# Mutating a minibinder against a nuclear transport factor 2 family protein

Target, a nuclear transport factor 2 family protein: MSTISRLPLWFASAIDALRAGDTDGYMKMYAPDAVHEFPFAPEGGVRRLEGRDMIAAYMRKLPEIIRFGSLSDIRVRETGNEVIIEATGHHHRLADNAPRELNYVWFITLREGLVTHFRDYMNPLQLSEM

Starting minibinder, 74 residues: GSVSSPDDLEEIIRAAREARDYAGRINRTADELMRRLRDSGMSAREIRRTLFYLFQLSANVILSLIKIRRVINR

This is the structural model for those sequences.
């Protein structure tokens, strides 16, 4: 399994949509019953989004606090129906427009070309400063 | 849809309780924020962390309400 430094096209398209405020475009990669999890969410935070409607509701609100930026340091591995992505996000905090980095490891399971599970590991020390 | 099933009613009540519990945490967090600002002040960092926590709690209220909407739309 070789490491690739570019996002899969379907994911790059979703990220472009998210950065443009196009929640419907972002949602196109998800199966209707998809689950998006935040395994490192703090207590009281959102840990699990079940189904397109919950994922969309959450993603629609994120631009109220974060301006999503570019991704760098991208490493992609694929095994079976799972894609593993390491990346650094270069965002801005909306409250003061300060640049903020957020390191990710994403574990994404696809079935028939659609995401059925998305485990969104975010560095919790960086997340607490967003 | 009409809510006529005992199981559907229990599901709605459980989701409403979840929403109430998160709303209570929002209220207490907002009260604490106001008190700290008035009494001792807060750093910008402390304020931002509190706002992020309030965002997360608010998101959980919305998710709980979506559970209710799903039952109603069966």
């Amino acid at each position: 399994m070789s490491t690739i430094s570019r996002l899969p096209l379907w994911f790059a398209s979703a990220i472009d949509a998210l950065r443009a405020g196009d929640t419907d475009g972002y949602m196109k990669m998800y199966a209707p019953d998809a689950v998006h999890e935040f395994p490192f969410a703090p207590e009281g935070g959102v840990r699990r989004l079940e189904g397109r409607d919950m994922i969309a509701a959450y993603m629609r609100k994120l631009p109220e606090i974060i301006r999503f930026g570019s991704l760098s340091d991208i490493r992609v591995r694929e095994t079976g129906n799972e894609v593993i992505i390491e990346a650094t996000g270069h965002h801005h905090r909306l409250a003061d427009n300060a640049p903020r980095e957020l390191n990710y490891v994403w574990f994404i399971t696809l079935r028939e070309g659609l995401v059925t599970h998305f485990r969104d590991y975010m560095n919790p020390l960086q997340l607490s400063e967003m | 849809g009409s809510v006529s099933s005992p199981d559907d009613l229990e599901e709605i009540i459980r989701a409403a309780r979840e929403a109430r519990d998160y709303a209570g945490r929002i209220n207490r967090t907002a009260d604490e924020l106001m008190r700290r600002l008035r009494d001792s002040g807060m750093s910008a960092r402390e304020i931002r962390r509190t706002l992020f926590y309030l965002f997360q709690l608010s998101a959980n209220v919305i998710l709980s309400l979506i559970k209710i909407r799903r039952v109603i739309n069966r």

All structures and binding outcomes described here were computed rather than measured.

## 1. p.Arg70Gln

The binder mutation p.Arg70Gln was predicted to impair binding relative to the starting design, which remained the current lead. Arg70, on the binder's second helix, had formed a salt bridge with target Asp53, hydrogen-bonded to the Glu50 backbone and rested against Met54. The mutant could not be placed reliably, but a shorter, neutral glutamine cannot supply that salt bridge.

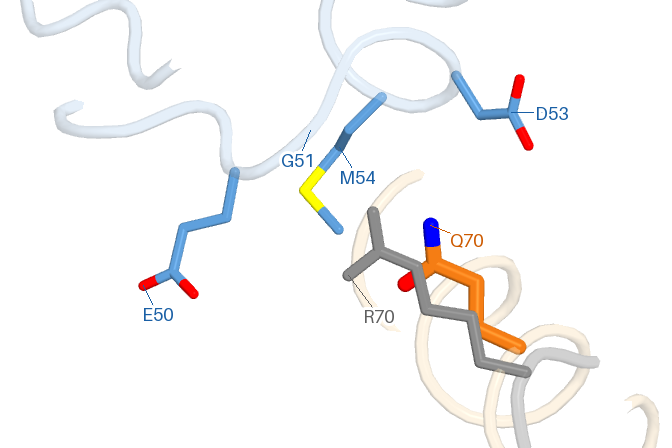
Close-up of p.Arg70Gln, with the old side chain in gray, the new one in orange and target Glu50, Asp53 and Met54 in blue. Only one of the repeated predictions is pictured each time, with dashes for its possible hydrogen bonds; the text counts only contacts that most of the models share.

## 2. p.Gln56Lys

The p.Gln56Lys mutant was predicted to bind far worse than the current lead. Binder Gln56 had lain against target Gly45, with hydrogen bonds to the Val46 backbone and Tyr58. No dependable complex emerged for lysine, whose extra length and charge probably suited this spot less well than a neutral amide.

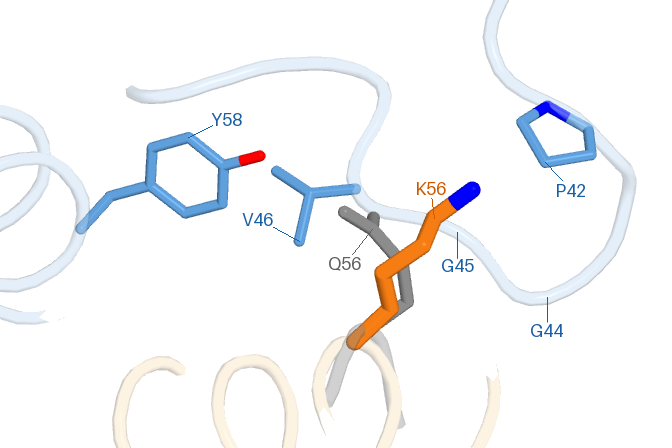
The p.Gln56Lys mutant laid onto the earlier design's pose, beside target Gly45, Val46 and Tyr58.

## 3. p.Phe55Ile

With p.Phe55Ile, the design was predicted to bind worse. The ring of binder Phe55 had covered Lys61, Leu62 and Ile65 on a helical stretch of the target. Isoleucine's placement was uncertain. Although still hydrophobic, it branches at the beta carbon, and bulk so close to the helix backbone may have fitted awkwardly.

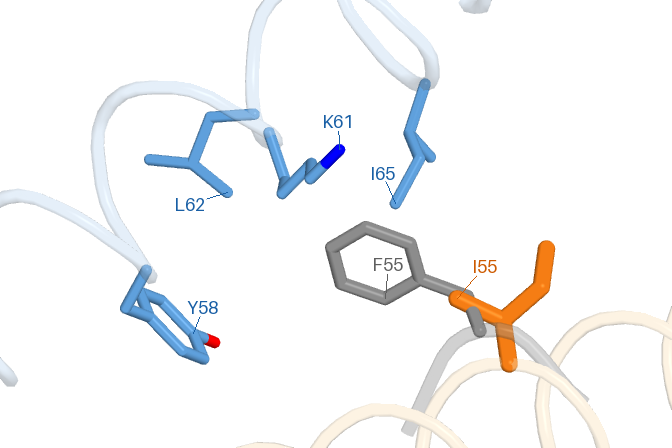
The p.Phe55Ile site with target Tyr58, Lys61, Leu62 and Ile65.

## 4. p.Arg70Glu

The charge reversal p.Arg70Glu was predicted to diminish binding sharply, and it gave no trustworthy pose. In the original arrangement, it would have put a carboxylate near target Asp53, formerly the arginine's partner. Turning attraction into repulsion would explain why glutamate cost more than glutamine had.

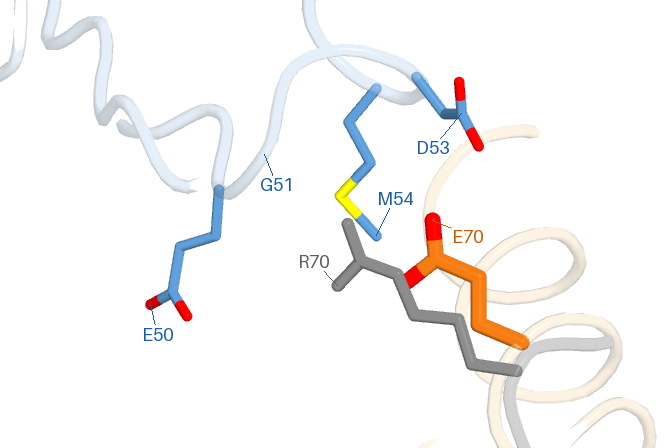
The p.Arg70Glu site with target Glu50, Asp53 and Met54.

## 5. p.Leu63Phe

The p.Leu63Phe mutation was predicted to impair binding severely. Binder Leu63 had nestled against a hydrophobic patch made of target Val46, Leu49 and Met54. The mutant's contacts could not be established, but the patch plausibly accommodated a leucine more readily than a larger, rigid ring.

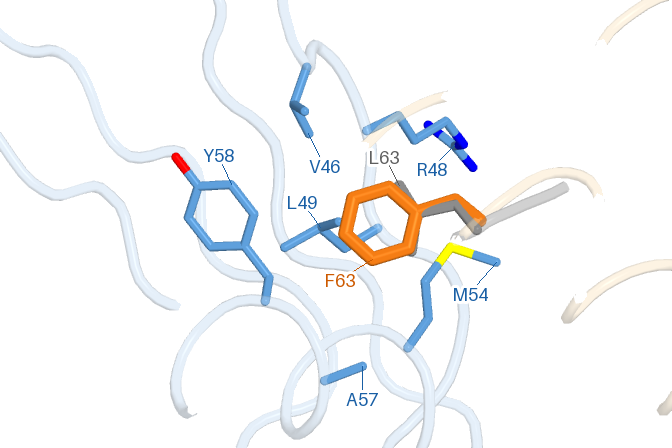
Close-up of p.Leu63Phe among target Val46, Leu49, Met54 and Tyr58.

## 6. p.Ala59Trp

The design carrying p.Ala59Trp was predicted to bind worse than the current lead. The methyl group of binder Ala59 had touched target Tyr58. How the tryptophan mutant docked remained unclear, though its two fused rings may have needed more room than this position offered.

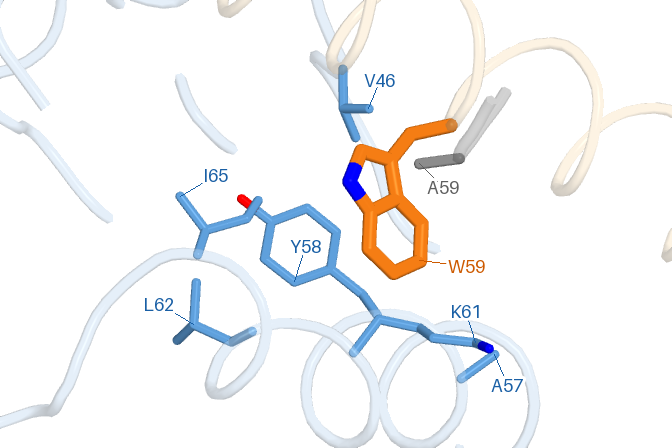
Close-up of p.Ala59Trp with target Val46, Ala57, Tyr58 and Lys61.

## 7. p.Gln56Tyr

Introducing p.Gln56Tyr was predicted to diminish binding greatly. There was no reliable pose to inspect, but a bulky phenol would be unlikely to reproduce glutamine's close approach to the target backbone at Gly45 and Val46. Together with the lysine result, this suggested that geometry mattered here beyond the mere ability to hydrogen-bond.

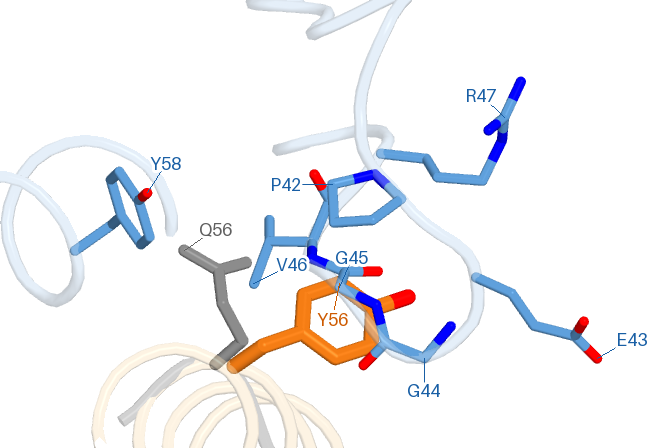
The p.Gln56Tyr mutant superimposed on the earlier design's pose, near target Gly44, Gly45, Val46 and Tyr58.

## 8. p.Gly24Ser

The p.Gly24Ser mutation was predicted to leave binding essentially unchanged and was not carried forward. This position lay on the binder's first helix, where neither glycine nor serine made lasting contact with the target. The added hydroxyl therefore had no evident partner across the interface.

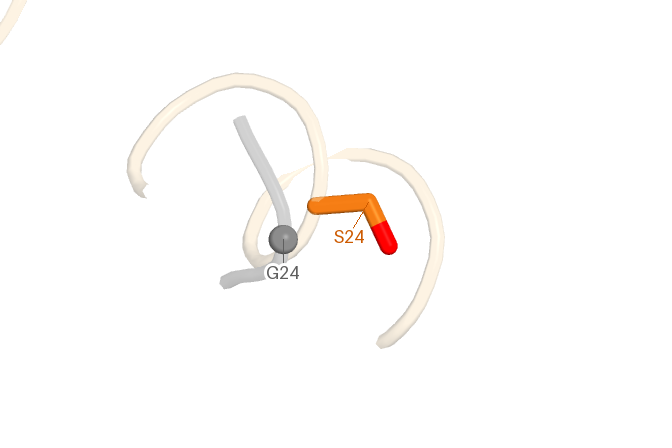
Close-up of p.Gly24Ser, with no target residue near enough to be drawn.

## 9. p.Arg48Val

The p.Arg48Val mutant was predicted to bind much worse. Arg48, on the binder's second helix, had leaned on target Arg93 despite lying close to the positive charges of both Arg93 and Arg100. Valine removed that like-charge pairing, yet yielded no convincing complex. Its short, branched side chain probably could not replace the packing that arginine had provided.

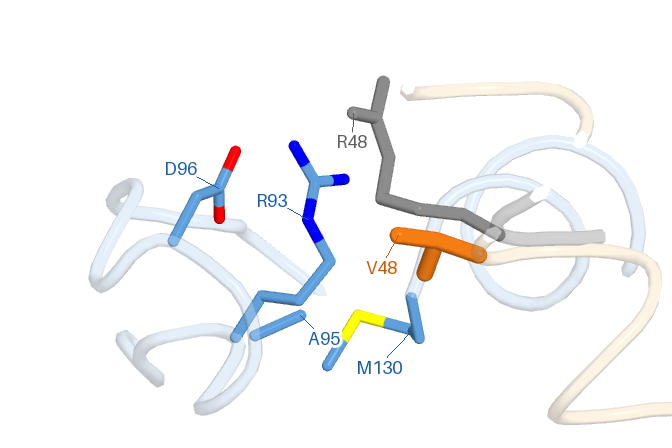
The p.Arg48Val mutant laid onto the earlier design's pose, with target Arg93, Ala95, Asp96 and Met130.

## 10. p.Ser4Asn

With p.Ser4Asn, the design was predicted to bind about as well as before, and the current lead stayed in place. The residue sat in a loop near the binder's N terminus. Neither side chain engaged the target consistently, which fitted the neutral result.

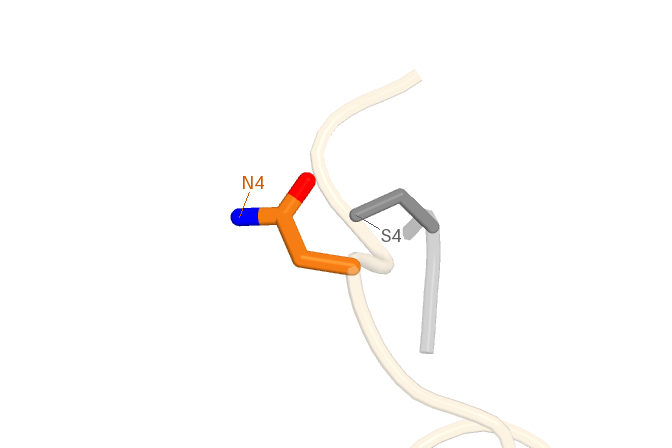
Close-up of p.Ser4Asn, with no target residue within drawing distance.

## 11. p.Phe55Ala

The truncation p.Phe55Ala was predicted to make little difference to binding and was not kept. Alanine had no persistent target contact. Binder Phe52 also lost touch with target Ile65, while target Tyr58 lost its hydrogen bond from binder Gln56 and its packing with binder Ala59.

These losses did not explain the unchanged outcome. Alanine's strong helical preference may have compensated, and its tolerance suggested that isoleucine's problem had been its shape more than the missing ring.

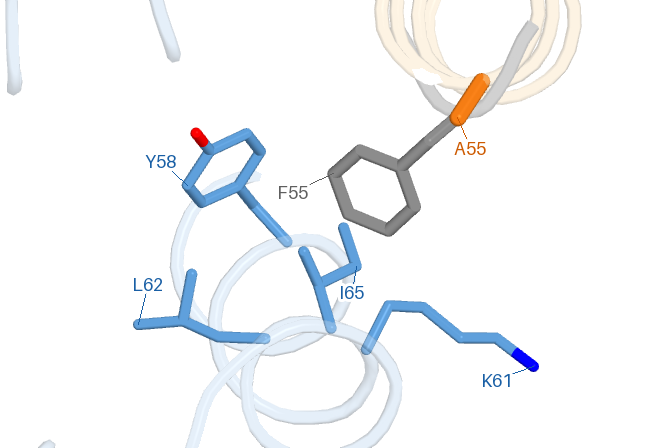
The p.Phe55Ala site with target Tyr58, Lys61, Leu62 and Ile65.

## 12. p.Ala59Phe

The p.Ala59Phe mutant was predicted to bind on a par with the current lead, so alanine stayed. The new ring reached target Val46, Ala57 and Lys61 as well as Tyr58. However, binder Phe55 lost contact with target Lys61 and Leu62, and binder Gln56 lost its hydrogen bond to target Tyr58. Phenylalanine seemed to fit where tryptophan had not, but at its neighbors' expense.

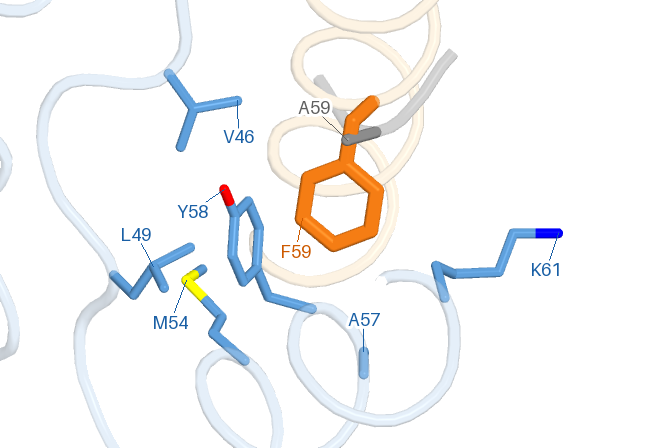
Close-up of p.Ala59Phe with target Val46, Ala57, Tyr58 and Lys61.

## 13. p.Phe55Val

The p.Phe55Val mutation was predicted to impair binding. The model was too uncertain to show whether any packing against target Lys61, Leu62 or Ile65 survived. Valine shares isoleucine's beta branch, and both fared worse than the smaller alanine, strengthening the inference that branching near the backbone was unwelcome here.

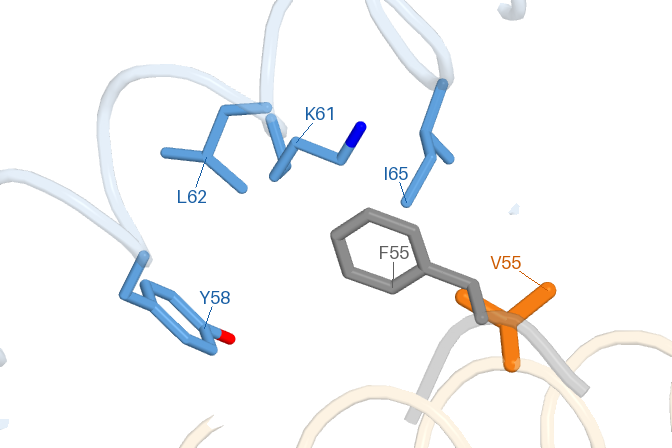
The p.Phe55Val site with target Tyr58, Lys61, Leu62 and Ile65.

## 14. p.Asn60Thr

The design with p.Asn60Thr was predicted to bind far worse. Binder Asn60 had hydrogen-bonded to the backbone of target Gly44 and Gly45 while resting against Val46. Glycines leave a loop's backbone accessible, and an amide can both donate and accept hydrogen bonds there. Threonine gave no settled pose, and its hydroxyl probably lacked the reach to make the same bonds.

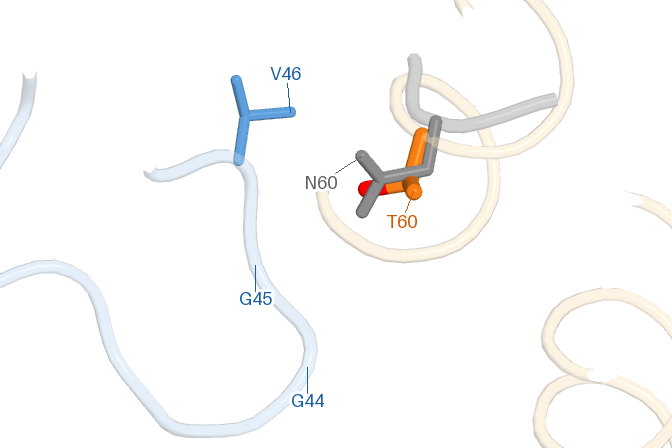
Close-up of p.Asn60Thr beside target Gly44, Gly45 and Val46.

## 15. p.Arg48Tyr

The p.Arg48Tyr mutation was predicted to boost binding greatly, and this mutant became the current lead. Tyrosine kept the contact with target Arg93 and extended it to Ala95 and Asp96, without placing a positive charge near Arg93 and Arg100. Binder Phe52 also gained a contact with target Met130.

Valine had removed the charge too, so neutrality alone was not enough. The likely advantage was an uncharged side chain long and broad enough to cover this surface.

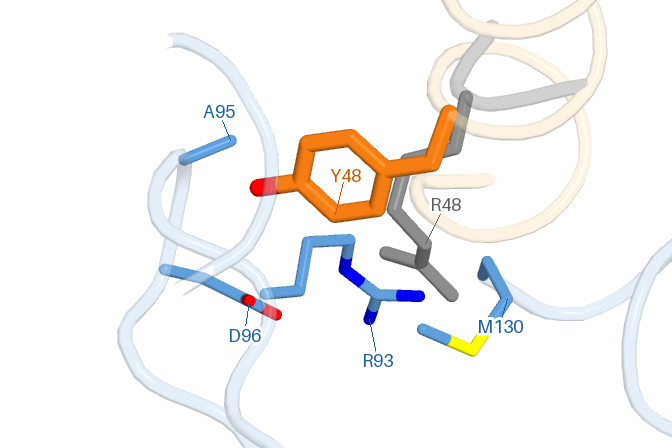
The p.Arg48Tyr site with target Arg93, Ala95, Asp96 and Met130.

## 16. p.Arg70Gln

Made again, now alongside binder Tyr48, p.Arg70Gln was predicted to diminish binding substantially and was discarded. Glutamine only grazed target Glu50 and Met54, and both the Asp53 salt bridge and the backbone hydrogen bond were gone. The gain at the other end of the helix had evidently not made this arginine dispensable.

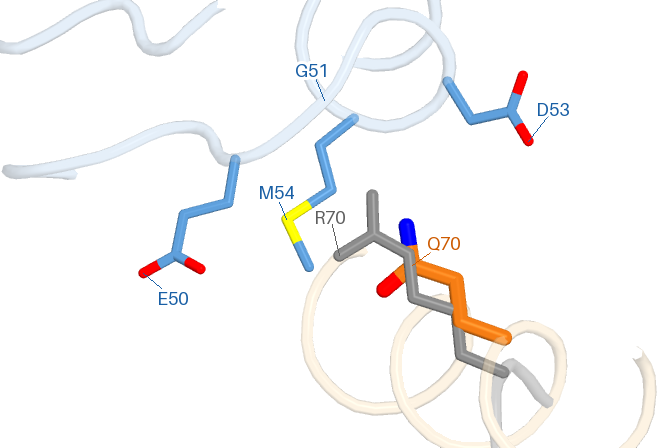
Close-up of p.Arg70Gln with target Glu50, Gly51, Asp53 and Met54.

## 17. p.Ser58Glu

Adding p.Ser58Glu was predicted to improve binding, and it joined Tyr48 in the current lead. Binder Ser58 had made no sustained contact, whereas glutamate lay along target Lys61 and formed a salt bridge with it. Binder Ile62 also came into contact with that lysine. A longer, acidic side chain apparently put an idle position to use, engaging both the lysine's charge and its aliphatic stem.

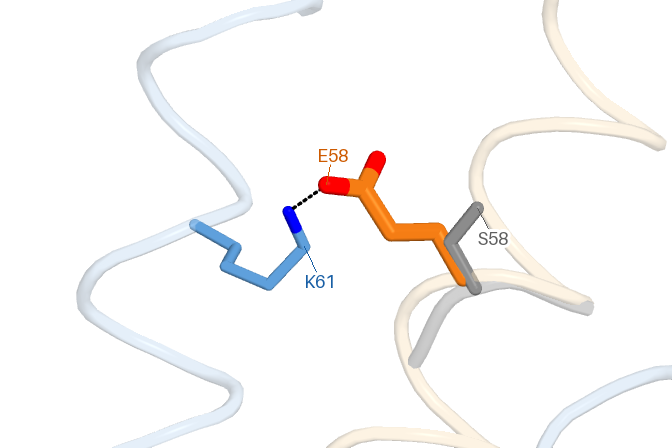
The p.Ser58Glu site with target Lys61.

## 18. p.Gln56His

The p.Gln56His mutant was predicted to bind worse than the current lead, so glutamine was retained. Histidine sat against target Gly45 and Tyr58 but made neither of the hydrogen bonds to the Val46 backbone and Tyr58. Binder Phe55 also lost the contact it had by then with target Tyr58. Because earlier mutants had shed the Tyr58 hydrogen bond without penalty, the backbone bond was probably the more important of the two.

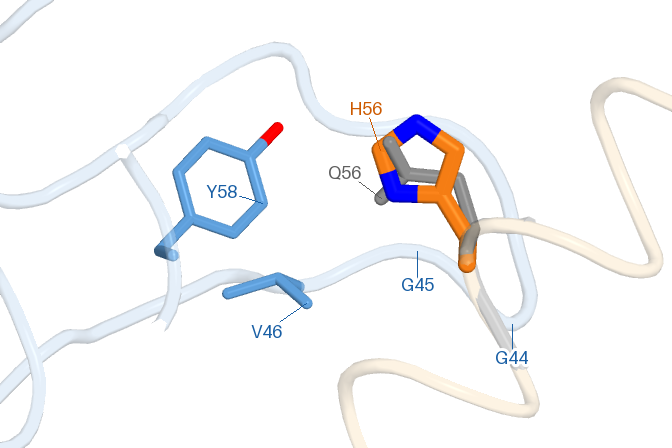
Close-up of p.Gln56His with target Gly44, Gly45, Val46 and Tyr58.

## 19. p.Phe55Trp

With p.Phe55Trp, the design was predicted to bind better and became the current lead. Tryptophan preserved phenylalanine's packing against target Tyr58, Lys61, Leu62 and Ile65, and added hydrogen bonds to the Lys61 backbone and Glu64. Its indole NH offers a donor that phenylalanine lacks, without a beta branch.

Target Tyr58 lost its hydrogen bond with binder Gln56 and its contact with binder Ala59, but the new interactions appeared to outweigh those losses.

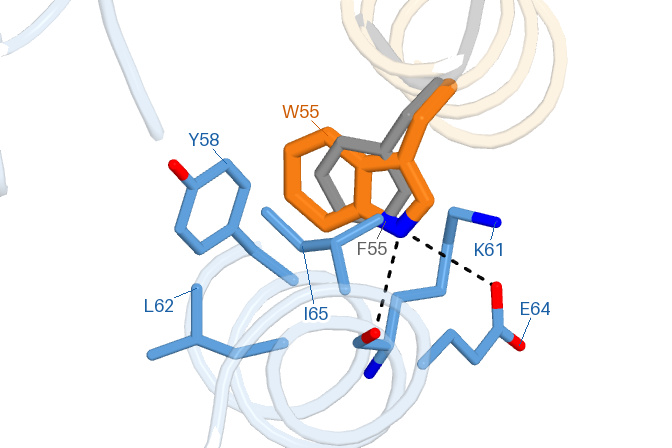
The p.Phe55Trp site with target Tyr58, Lys61, Leu62, Glu64 and Ile65.

## The resulting design

The best design overall carried p.Arg48Tyr + p.Phe55Trp + p.Ser58Glu. It was predicted to bind far better than the starting design, and its interface was modelled with confidence.

Final sequence: GSVSSPDDLEEIIRAAREARDYAGRINRTADELMRRLRDSGMSAREIYRTLFYLWQLEANVILSLIKIRRVINR

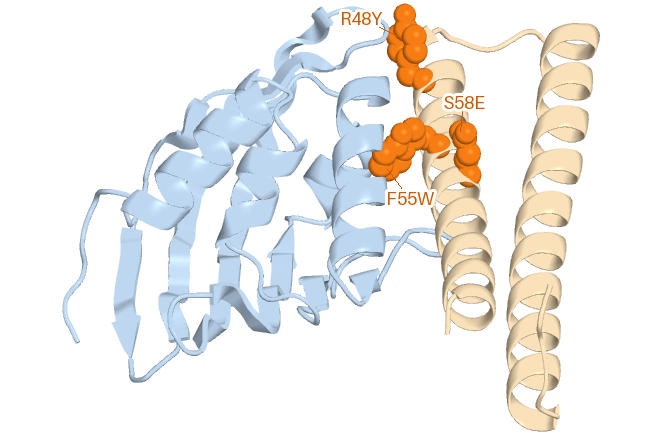
The whole final complex, with the target in pale blue, the binder in pale orange and the side chains that differ from the start as orange spheres.

## What this target wants from a binder

The predictions favored an interface carried almost entirely by the binder's second helix. Toward its start, they preferred an uncharged aromatic, Tyr48, against target Arg93, Ala95 and Asp96. Nearby, binder Phe52 covered target Ile65, Leu127 and Met130, and binder Arg45 and Arg49 paired with target Glu129, although these positions were never varied.

In the middle, the models favored the amides of binder Gln56 and Asn60 for the target backbone from Gly44 to Val46. Around target Lys61, they preferred a large aromatic with a hydrogen-bond donor, binder Trp55, and an acidic partner, binder Glu58. Toward the helix's end, they favored aliphatic Leu63 on the target's Val46, Leu49 and Met54 patch, and the long, positive Arg70 beside target Asp53.

On the binder, the predictions argued against valine at position 48, beta-branched residues at 55, replacing the amides at 56 or 60, tryptophan at 59, phenylalanine at 63, and neutralizing or reversing the charge at 70.